Substitutions in a minibinder against a Crossiella single-stranded DNA-binding protein

The target is a single-stranded DNA-binding protein from an unclassified Crossiella.

Target sequence: MLGDTMITLIGELVADPELRKTSTGTPVCNFTVTSPRRRYDRDAGCWQAALPLILRCTIWRGQAENFVASLREGDRLIVHGRLRPRTFTTSDGASRTALELEIAECGPSLLHSTAVPAPSHVHDEQDIDVDDDTQGHR

Starting binder sequence: NKEHRKAVMQEIRDYRRNELKQLKAIRKRYGLSKKEYKEVKKEFMDGIKPTAREVLKEHGLIQ

All structures and binding effects described here are computer predictions, not measurements.

1. Binder Tyr15 and Tyr30, in helix 1, hydrogen-bond to target Arg56 and Thr34 respectively, and Thr51, in helix 2, to target Arg86. How do p.Tyr15His, p.Tyr30Leu and p.Thr51Ser fare together? The mutant underperforms the starting design in silico. His15 and Leu30 keep some packing, but all three positions lose their hydrogen bonds, a plausible cost that cannot be assigned to any one substitution.

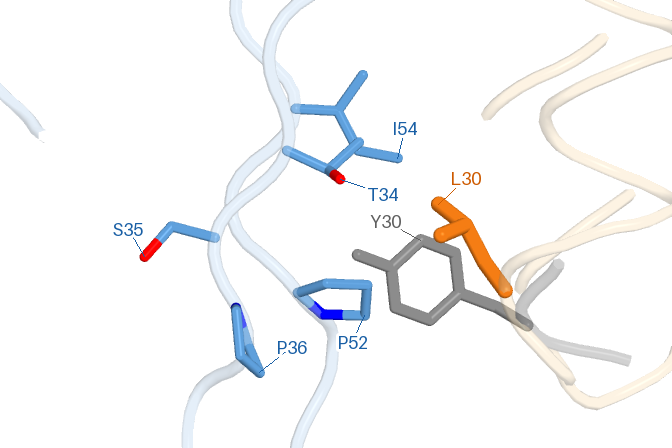
Binder p.Tyr30Leu near target Thr34, Pro52 and Ile54, with the old side chain gray, the new one orange and target residues blue. In every panel, a dashed line is a polar contact in that particular model; some don't hold up in repeat predictions, and the text doesn't count them.

2. Glu11, in binder helix 1, lies against target Thr22 and hydrogen-bonds to the backbone and side chain of target Ser23. What follows from p.Thr substitution here, p.Glu11Thr? In silico, the mutant underperforms by a wide margin. Thr11 only grazes this loop, and binder Tyr15 loses its bond to target Arg56. A short, neutral side chain probably cannot replace the carboxylate as an anchor.

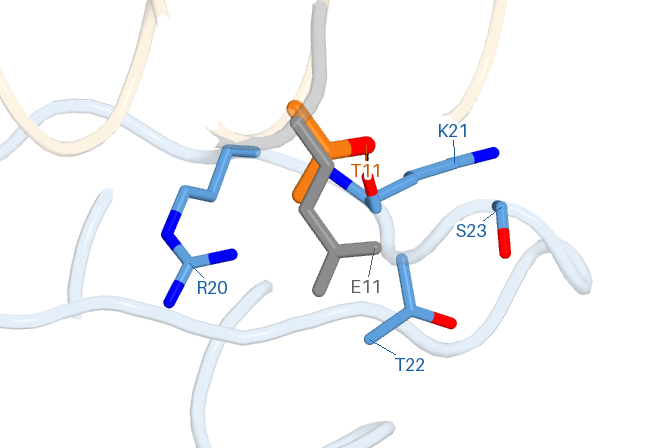
Binder p.Glu11Thr beside target Arg20, Lys21, Thr22 and Ser23.

3. Glu36, in binder helix 2, rests against target Leu51. What does p.Glu36Leu do? It greatly underperforms in silico. Leu36 still meets target Leu51, a seemingly suitable hydrophobic partner, so the local contact does not explain the result. Farther away, binder Tyr15 and Gln22 lose hydrogen bonds, which may reflect a shifted fit.

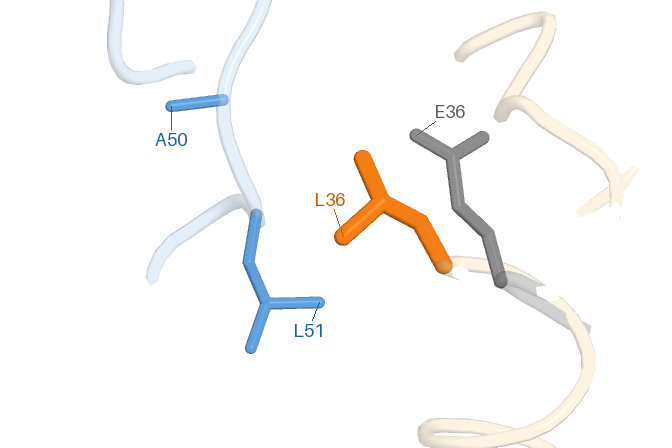
Binder p.Glu36Leu beside target Ala50 and Leu51.

4. Binder Glu11 holds the target's Ser23 loop, while in helix 2 Glu43 has no lasting partner and Phe44 covers target Ile54 and Arg56. What comes of p.Glu11His, p.Glu43Trp and p.Phe44Asn? The mutant severely underperforms in silico. It cannot be placed reliably on the target, so its contacts are unknown. Removing both an acidic anchor and an aromatic surface may be too much.

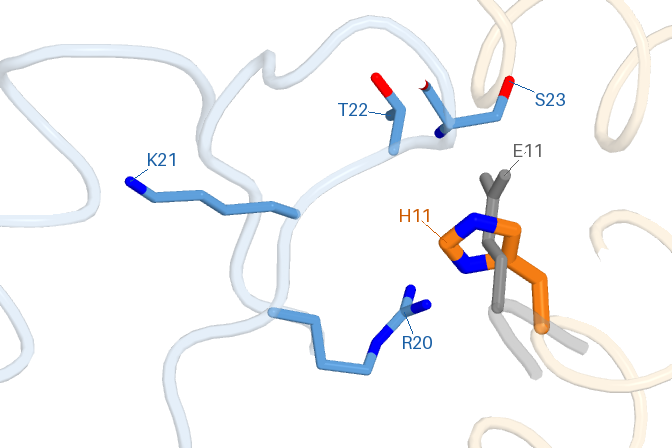
Binder p.Glu11His with target Arg20, Lys21, Thr22 and Ser23.

5. Binder Ala25 skims target Val14 and Ala15, Tyr30 bonds to target Thr34, and Gly47, in helix 2, sits loosely by target Arg56. How do p.Ala25Leu, p.Tyr30Phe and p.Gly47Asn compare with the current lead? They underperform it heavily in silico. Leu25 packs more closely and Asn47 bonds to target Arg56 and Arg86, but Phe30 lacks the hydroxyl that bonded to Thr34. That loss or crowding could be responsible; added contacts alone do not make a better design.

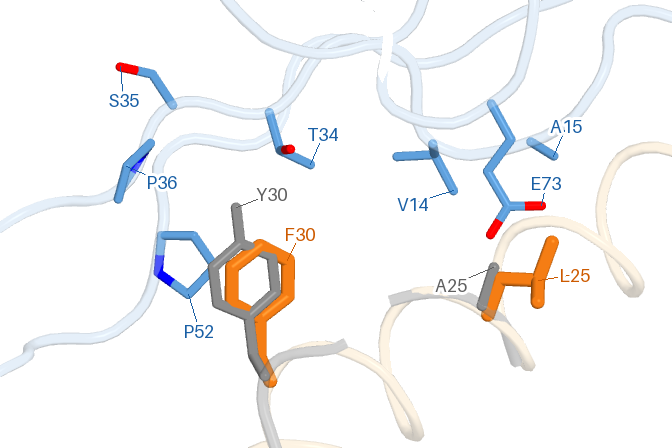
Binder p.Tyr30Phe and p.Ala25Leu near target Val14, Ala15, Thr34 and Pro52.

6. Binder Glu11 hydrogen-bonds to target Ser23 from within a helix. What is the effect of p.Glu11Pro? This mutant underperforms sharply in silico. Pro11 touches target Thr22 but makes no bonds to Ser23. As with threonine, the missing carboxylate is a likely cause, and proline may also strain the helix.

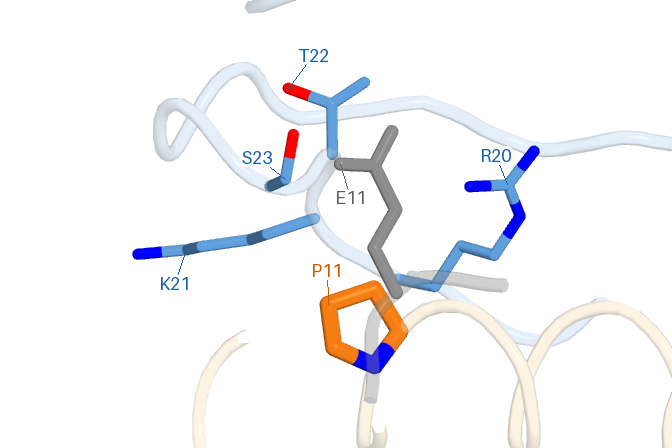
Binder p.Glu11Pro beside target Arg20, Lys21, Thr22 and Ser23.

7. Binder Thr51 hydrogen-bonds to target Arg86. What happens with p.Thr51His alone? The mutant roughly matches the current lead in silico and is not kept. His51 merely brushes Arg86, which suggests that the threonine's bond is dispensable.

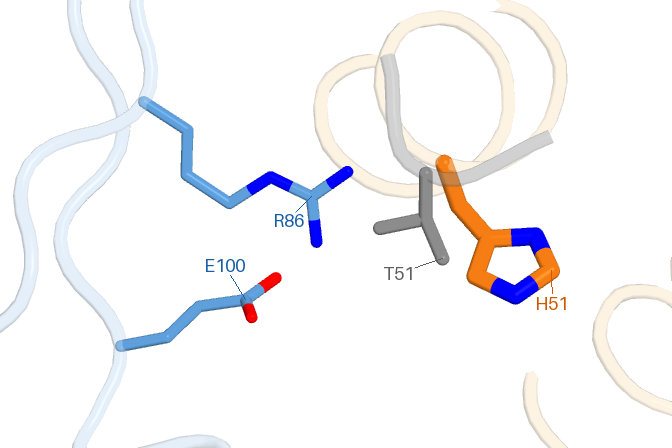
Binder p.Thr51His near target Arg86 and Glu100.

8. Binder Tyr15 lies against target Arg20 and Asn30 and bonds to target Arg56. Where does p.Tyr15Gly leave the design? It underperforms badly in silico. Gly15 retains only a faint contact with Arg20. The ring probably supplies useful packing while carrying its hydroxyl out to Arg56, a reach that histidine also lacks.

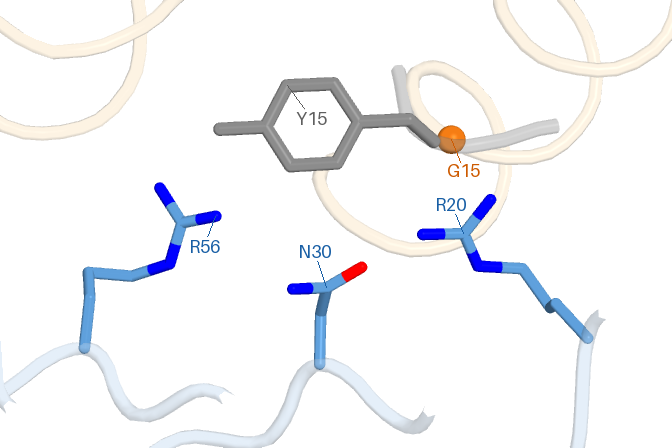
Binder p.Tyr15Gly with target Arg20, Asn30 and Arg56.

9. Asn18, in binder helix 1, hydrogen-bonds to the backbone of target Asn30. Where does p.Asn18Gly leave the design? The mutant outperforms the starting design in silico and becomes the current lead. Gly18 only grazes target Glu18, and binder Lys21 loses its bond to the backbone of target Asp16. The contacts do not explain the gain, though removing a side chain might ease a tight fit.

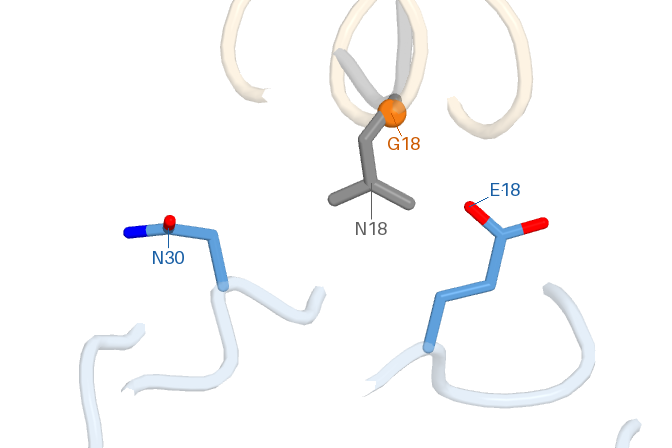
Binder p.Asn18Gly near target Glu18 and Asn30.

10. Gln22, in binder helix 1, touches target Val14 and Phe31 and bonds to target Asn30 and Thr32; in helix 2, Pro50 meets target Phe88 and Thr51 bonds to target Arg86. What do p.Gln22Asn, p.Pro50Ala and p.Thr51His do together? They outperform the current lead in silico, and all three join p.Asn18Gly in the new lead. Asn22 rests on target Val14 and Thr32 without the old hydrogen bonds, Ala50 stays against Phe88, and His51 has no stable partner. Binder Glu19 gains a bond to target Asn30, and Lys21 regains its bond to target Asp16. Closer seating or a more regular helix without proline might help, but no substitution can be credited alone.

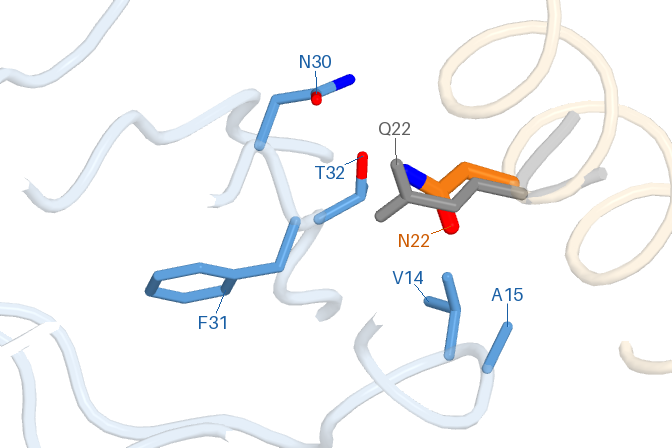
Binder p.Gln22Asn among target Val14, Ala15, Asn30, Phe31 and Thr32.

11. In binder helix 1, Ala7 touches target Ser23 and Asp14 touches target Arg20; Phe44 now spans target Thr32, Ile54 and Arg56. How do p.Ala7Val, p.Asp14Pro and p.Phe44Leu fare? In silico, the combination underperforms drastically. Val7 and Pro14 make only slight contact, and Leu44 trades the ring's packing for a backbone hydrogen bond to Arg56. Lost aromatic coverage and a proline within the helix are both plausible causes.

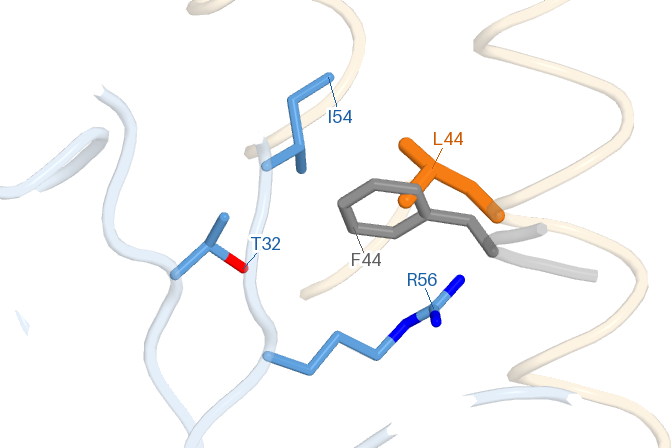
Binder p.Phe44Leu with target Thr32, Ile54 and Arg56.

12. Along binder helix 2, Val40 meets target Leu51 and Ile54, Glu43 skims target Arg56, and Phe44 covers target Thr32, Ile54 and Arg56. What results from p.Val40Ile, p.Glu43Asp and p.Phe44Leu? The mutant underperforms the current lead by a long way in silico. Ile40 keeps the valine's partners, and Asp43 forms a salt bridge with target Arg96 as binder Asp46 loses its own. Leu44 scarcely reaches Arg56, again suggesting that the ring matters, although it is not changed in isolation.

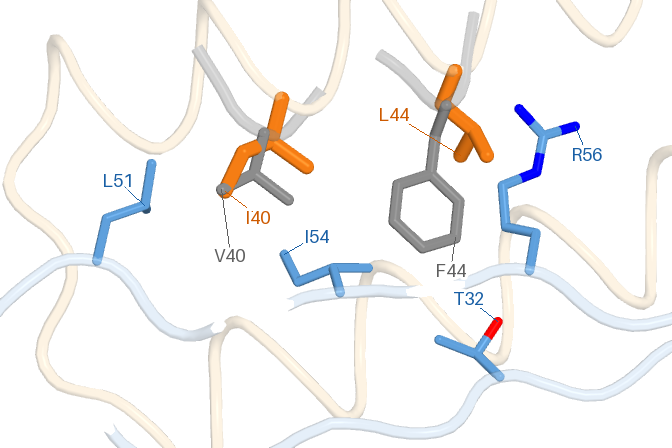
Binder p.Phe44Leu and p.Val40Ile near target Thr32, Leu51, Ile54 and Arg56.

13. In binder helix 1, Ala7 touches target Ser23, while Arg17 and Glu19 form salt bridges with target Glu18 and Arg56 respectively. What is the outcome of p.Ala7Leu, p.Arg17Leu and p.Glu19Lys? The mutant underperforms steeply in silico. No dependable bound arrangement emerges. Neither salt bridge could survive, and Lys19 would face a positive arginine, so a charge mismatch is a reasonable guess.

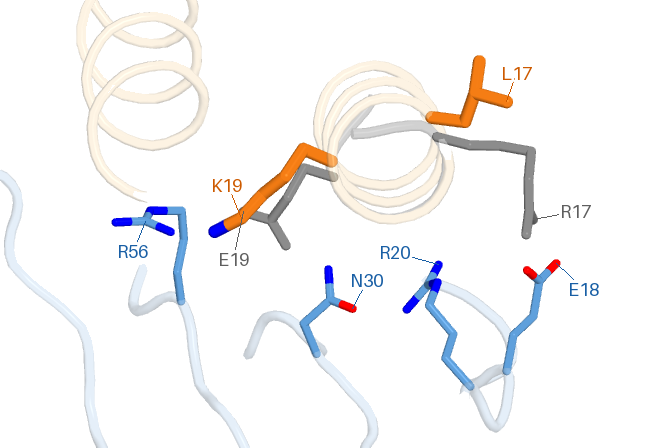
Binder p.Glu19Lys and p.Arg17Leu, overlaid on the current lead's pose, with target Glu18, Arg20, Asn30 and Arg56.

14. Binder Glu11 still touches target Thr22 and bonds to target Ser23. How does p.Glu11Asp compare? It is about level with the current lead in silico and is not adopted. Asp11 keeps the bond to the Ser23 backbone and forms a salt bridge with target Arg20. Set beside threonine and proline, this suggests that the carboxylate matters more than its exact reach.

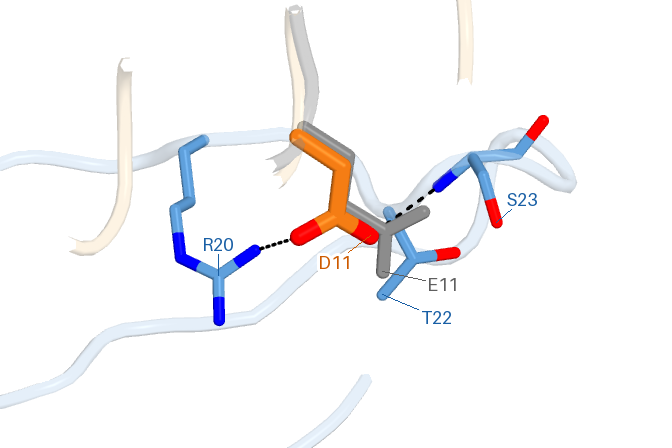
Binder p.Glu11Asp beside target Arg20, Thr22 and Ser23.

15. Binder Tyr15 bonds to target Arg56, Val40 meets target Leu51 and Ile54, and Glu54, in helix 2, forms salt bridges with target Arg84 and Arg86. What do p.Tyr15Gln, p.Val40Phe and p.Glu54Lys bring? Together they underperform in silico. Phe40 adds contact with target Pro52, but Gln15 misses Arg56 and Lys54 puts a positive charge beside Arg86. Either the lost tyrosine or the repulsion could account for the decline.

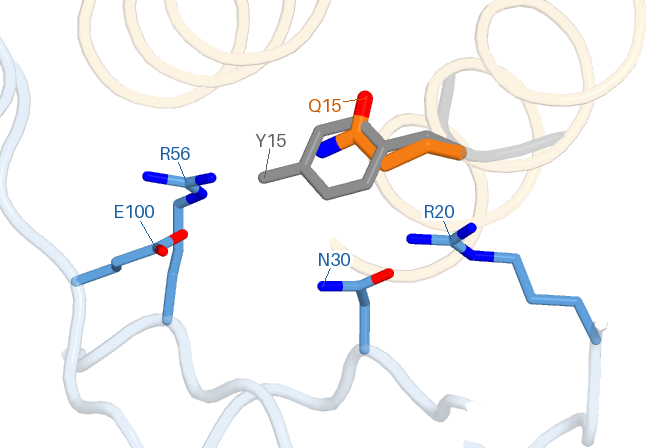
Binder p.Tyr15Gln with target Arg20, Asn30, Arg56 and Glu100.

16. Leu32, in the loop between the binder's helices, lightly contacts target Leu51. What does p.Leu32Phe do? The mutant ties approximately with the current lead in silico, and the lead stays. Phe32 settles against target Leu51 and Pro52, while binder Arg29 loses its hold on target Val14. The gain and loss may cancel.

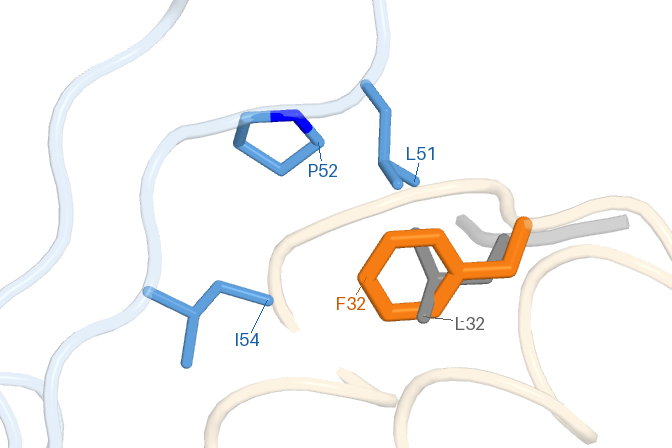
Binder p.Leu32Phe near target Leu51, Pro52 and Ile54.

17. Ile26, in binder helix 1, sits on target Val14, Thr34 and Ile54; in helix 2, Arg53 touches target Phe88 and Glu54 pairs with target Arg84 and Arg86. How do p.Ile26Phe, p.Arg53Gln and p.Glu54Asn fare? In silico, the mutant performs much like the current lead, which is retained. Phe26 extends to target Pro52 and Gln53 bonds to the backbone of target Thr89, while Asn54 gives up the salt bridges. Those bridges may be dispensable, or the new contacts may compensate.

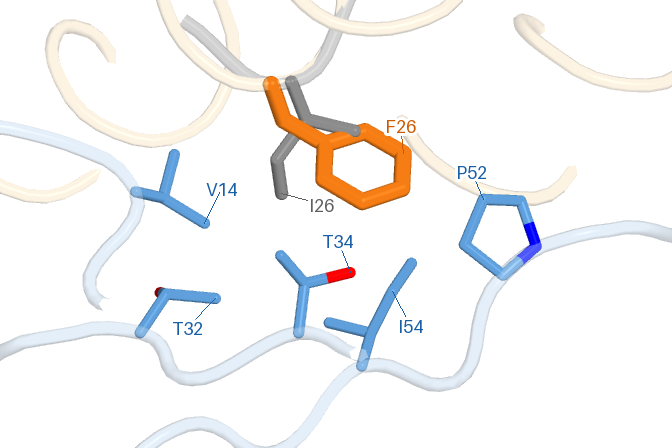
Binder p.Ile26Phe among target Val14, Thr32, Thr34, Pro52 and Ile54.

18. Binder Asp14 touches target Arg20, Phe44 covers target Thr32, Ile54 and Arg56, and Asp46 meets target Phe88 and forms a salt bridge with target Arg96. What comes of p.Asp14Ala, p.Phe44Tyr and p.Asp46Gln? The mutant underperforms in silico. Ala14 hardly reaches Arg20, Tyr44 bonds to Thr32 but leaves Ile54, and Gln46 loses the salt bridge. Weaker hydrophobic packing and the removal of acids near arginines may both contribute.

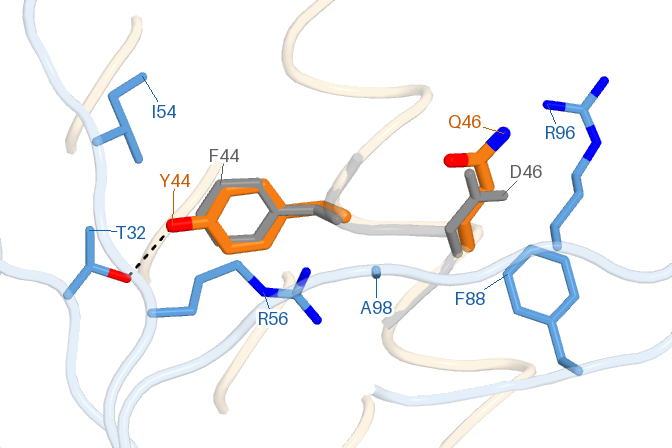
Binder p.Phe44Tyr and p.Asp46Gln near target Thr32, Ile54, Arg56, Phe88 and Arg96.

The best design overall is mutant 10, which carries p.Asn18Gly, p.Gln22Asn, p.Pro50Ala and p.Thr51His. It outperforms the starting design in silico, and its interface is predicted with confidence.

Final binder sequence: NKEHRKAVMQEIRDYRRGELKNLKAIRKRYGLSKKEYKEVKKEFMDGIKAHAREVLKEHGLIQ

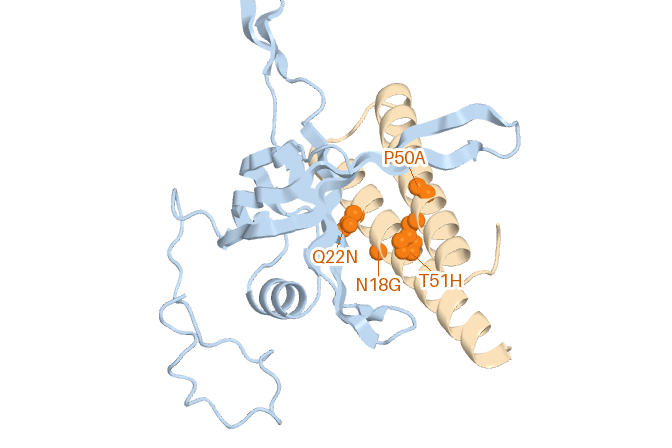
The whole final complex, with the target pale blue, the binder pale orange and side chains that differ from the start as orange spheres.

Against this target, the predictions favor two helices that cover a hydrophobic patch and meet the surrounding charges. Single substitutions give the firmest evidence: binder position 11 wants an acid for the target's Ser23 loop, position 15 a tyrosine reaching target Arg56, and position 36 glutamate rather than leucine. Glycine is preferred to asparagine at position 18, and position 51 tolerates histidine.

Combined substitutions and modelled contacts suggest the rest. Binder Ile26, Val40 and Phe44 supply hydrophobic packing around target Ile54, and Tyr30 offers a hydroxyl to target Thr34. Binder Glu19 and Asp46 complement target Arg56 and Arg96, while binder Arg17, Lys21 and Arg29 meet target Glu18 and Glu12. Asn22 and Ala50 are favored as part of a set.

The predictions argue against removing the acid at binder position 11 or the tyrosine at 15 and, less certainly, against replacing Phe44, adding prolines to helix 1 or pointing lysines at the target's arginines. They give no reason to add bulk or hydrogen bonds for their own sake.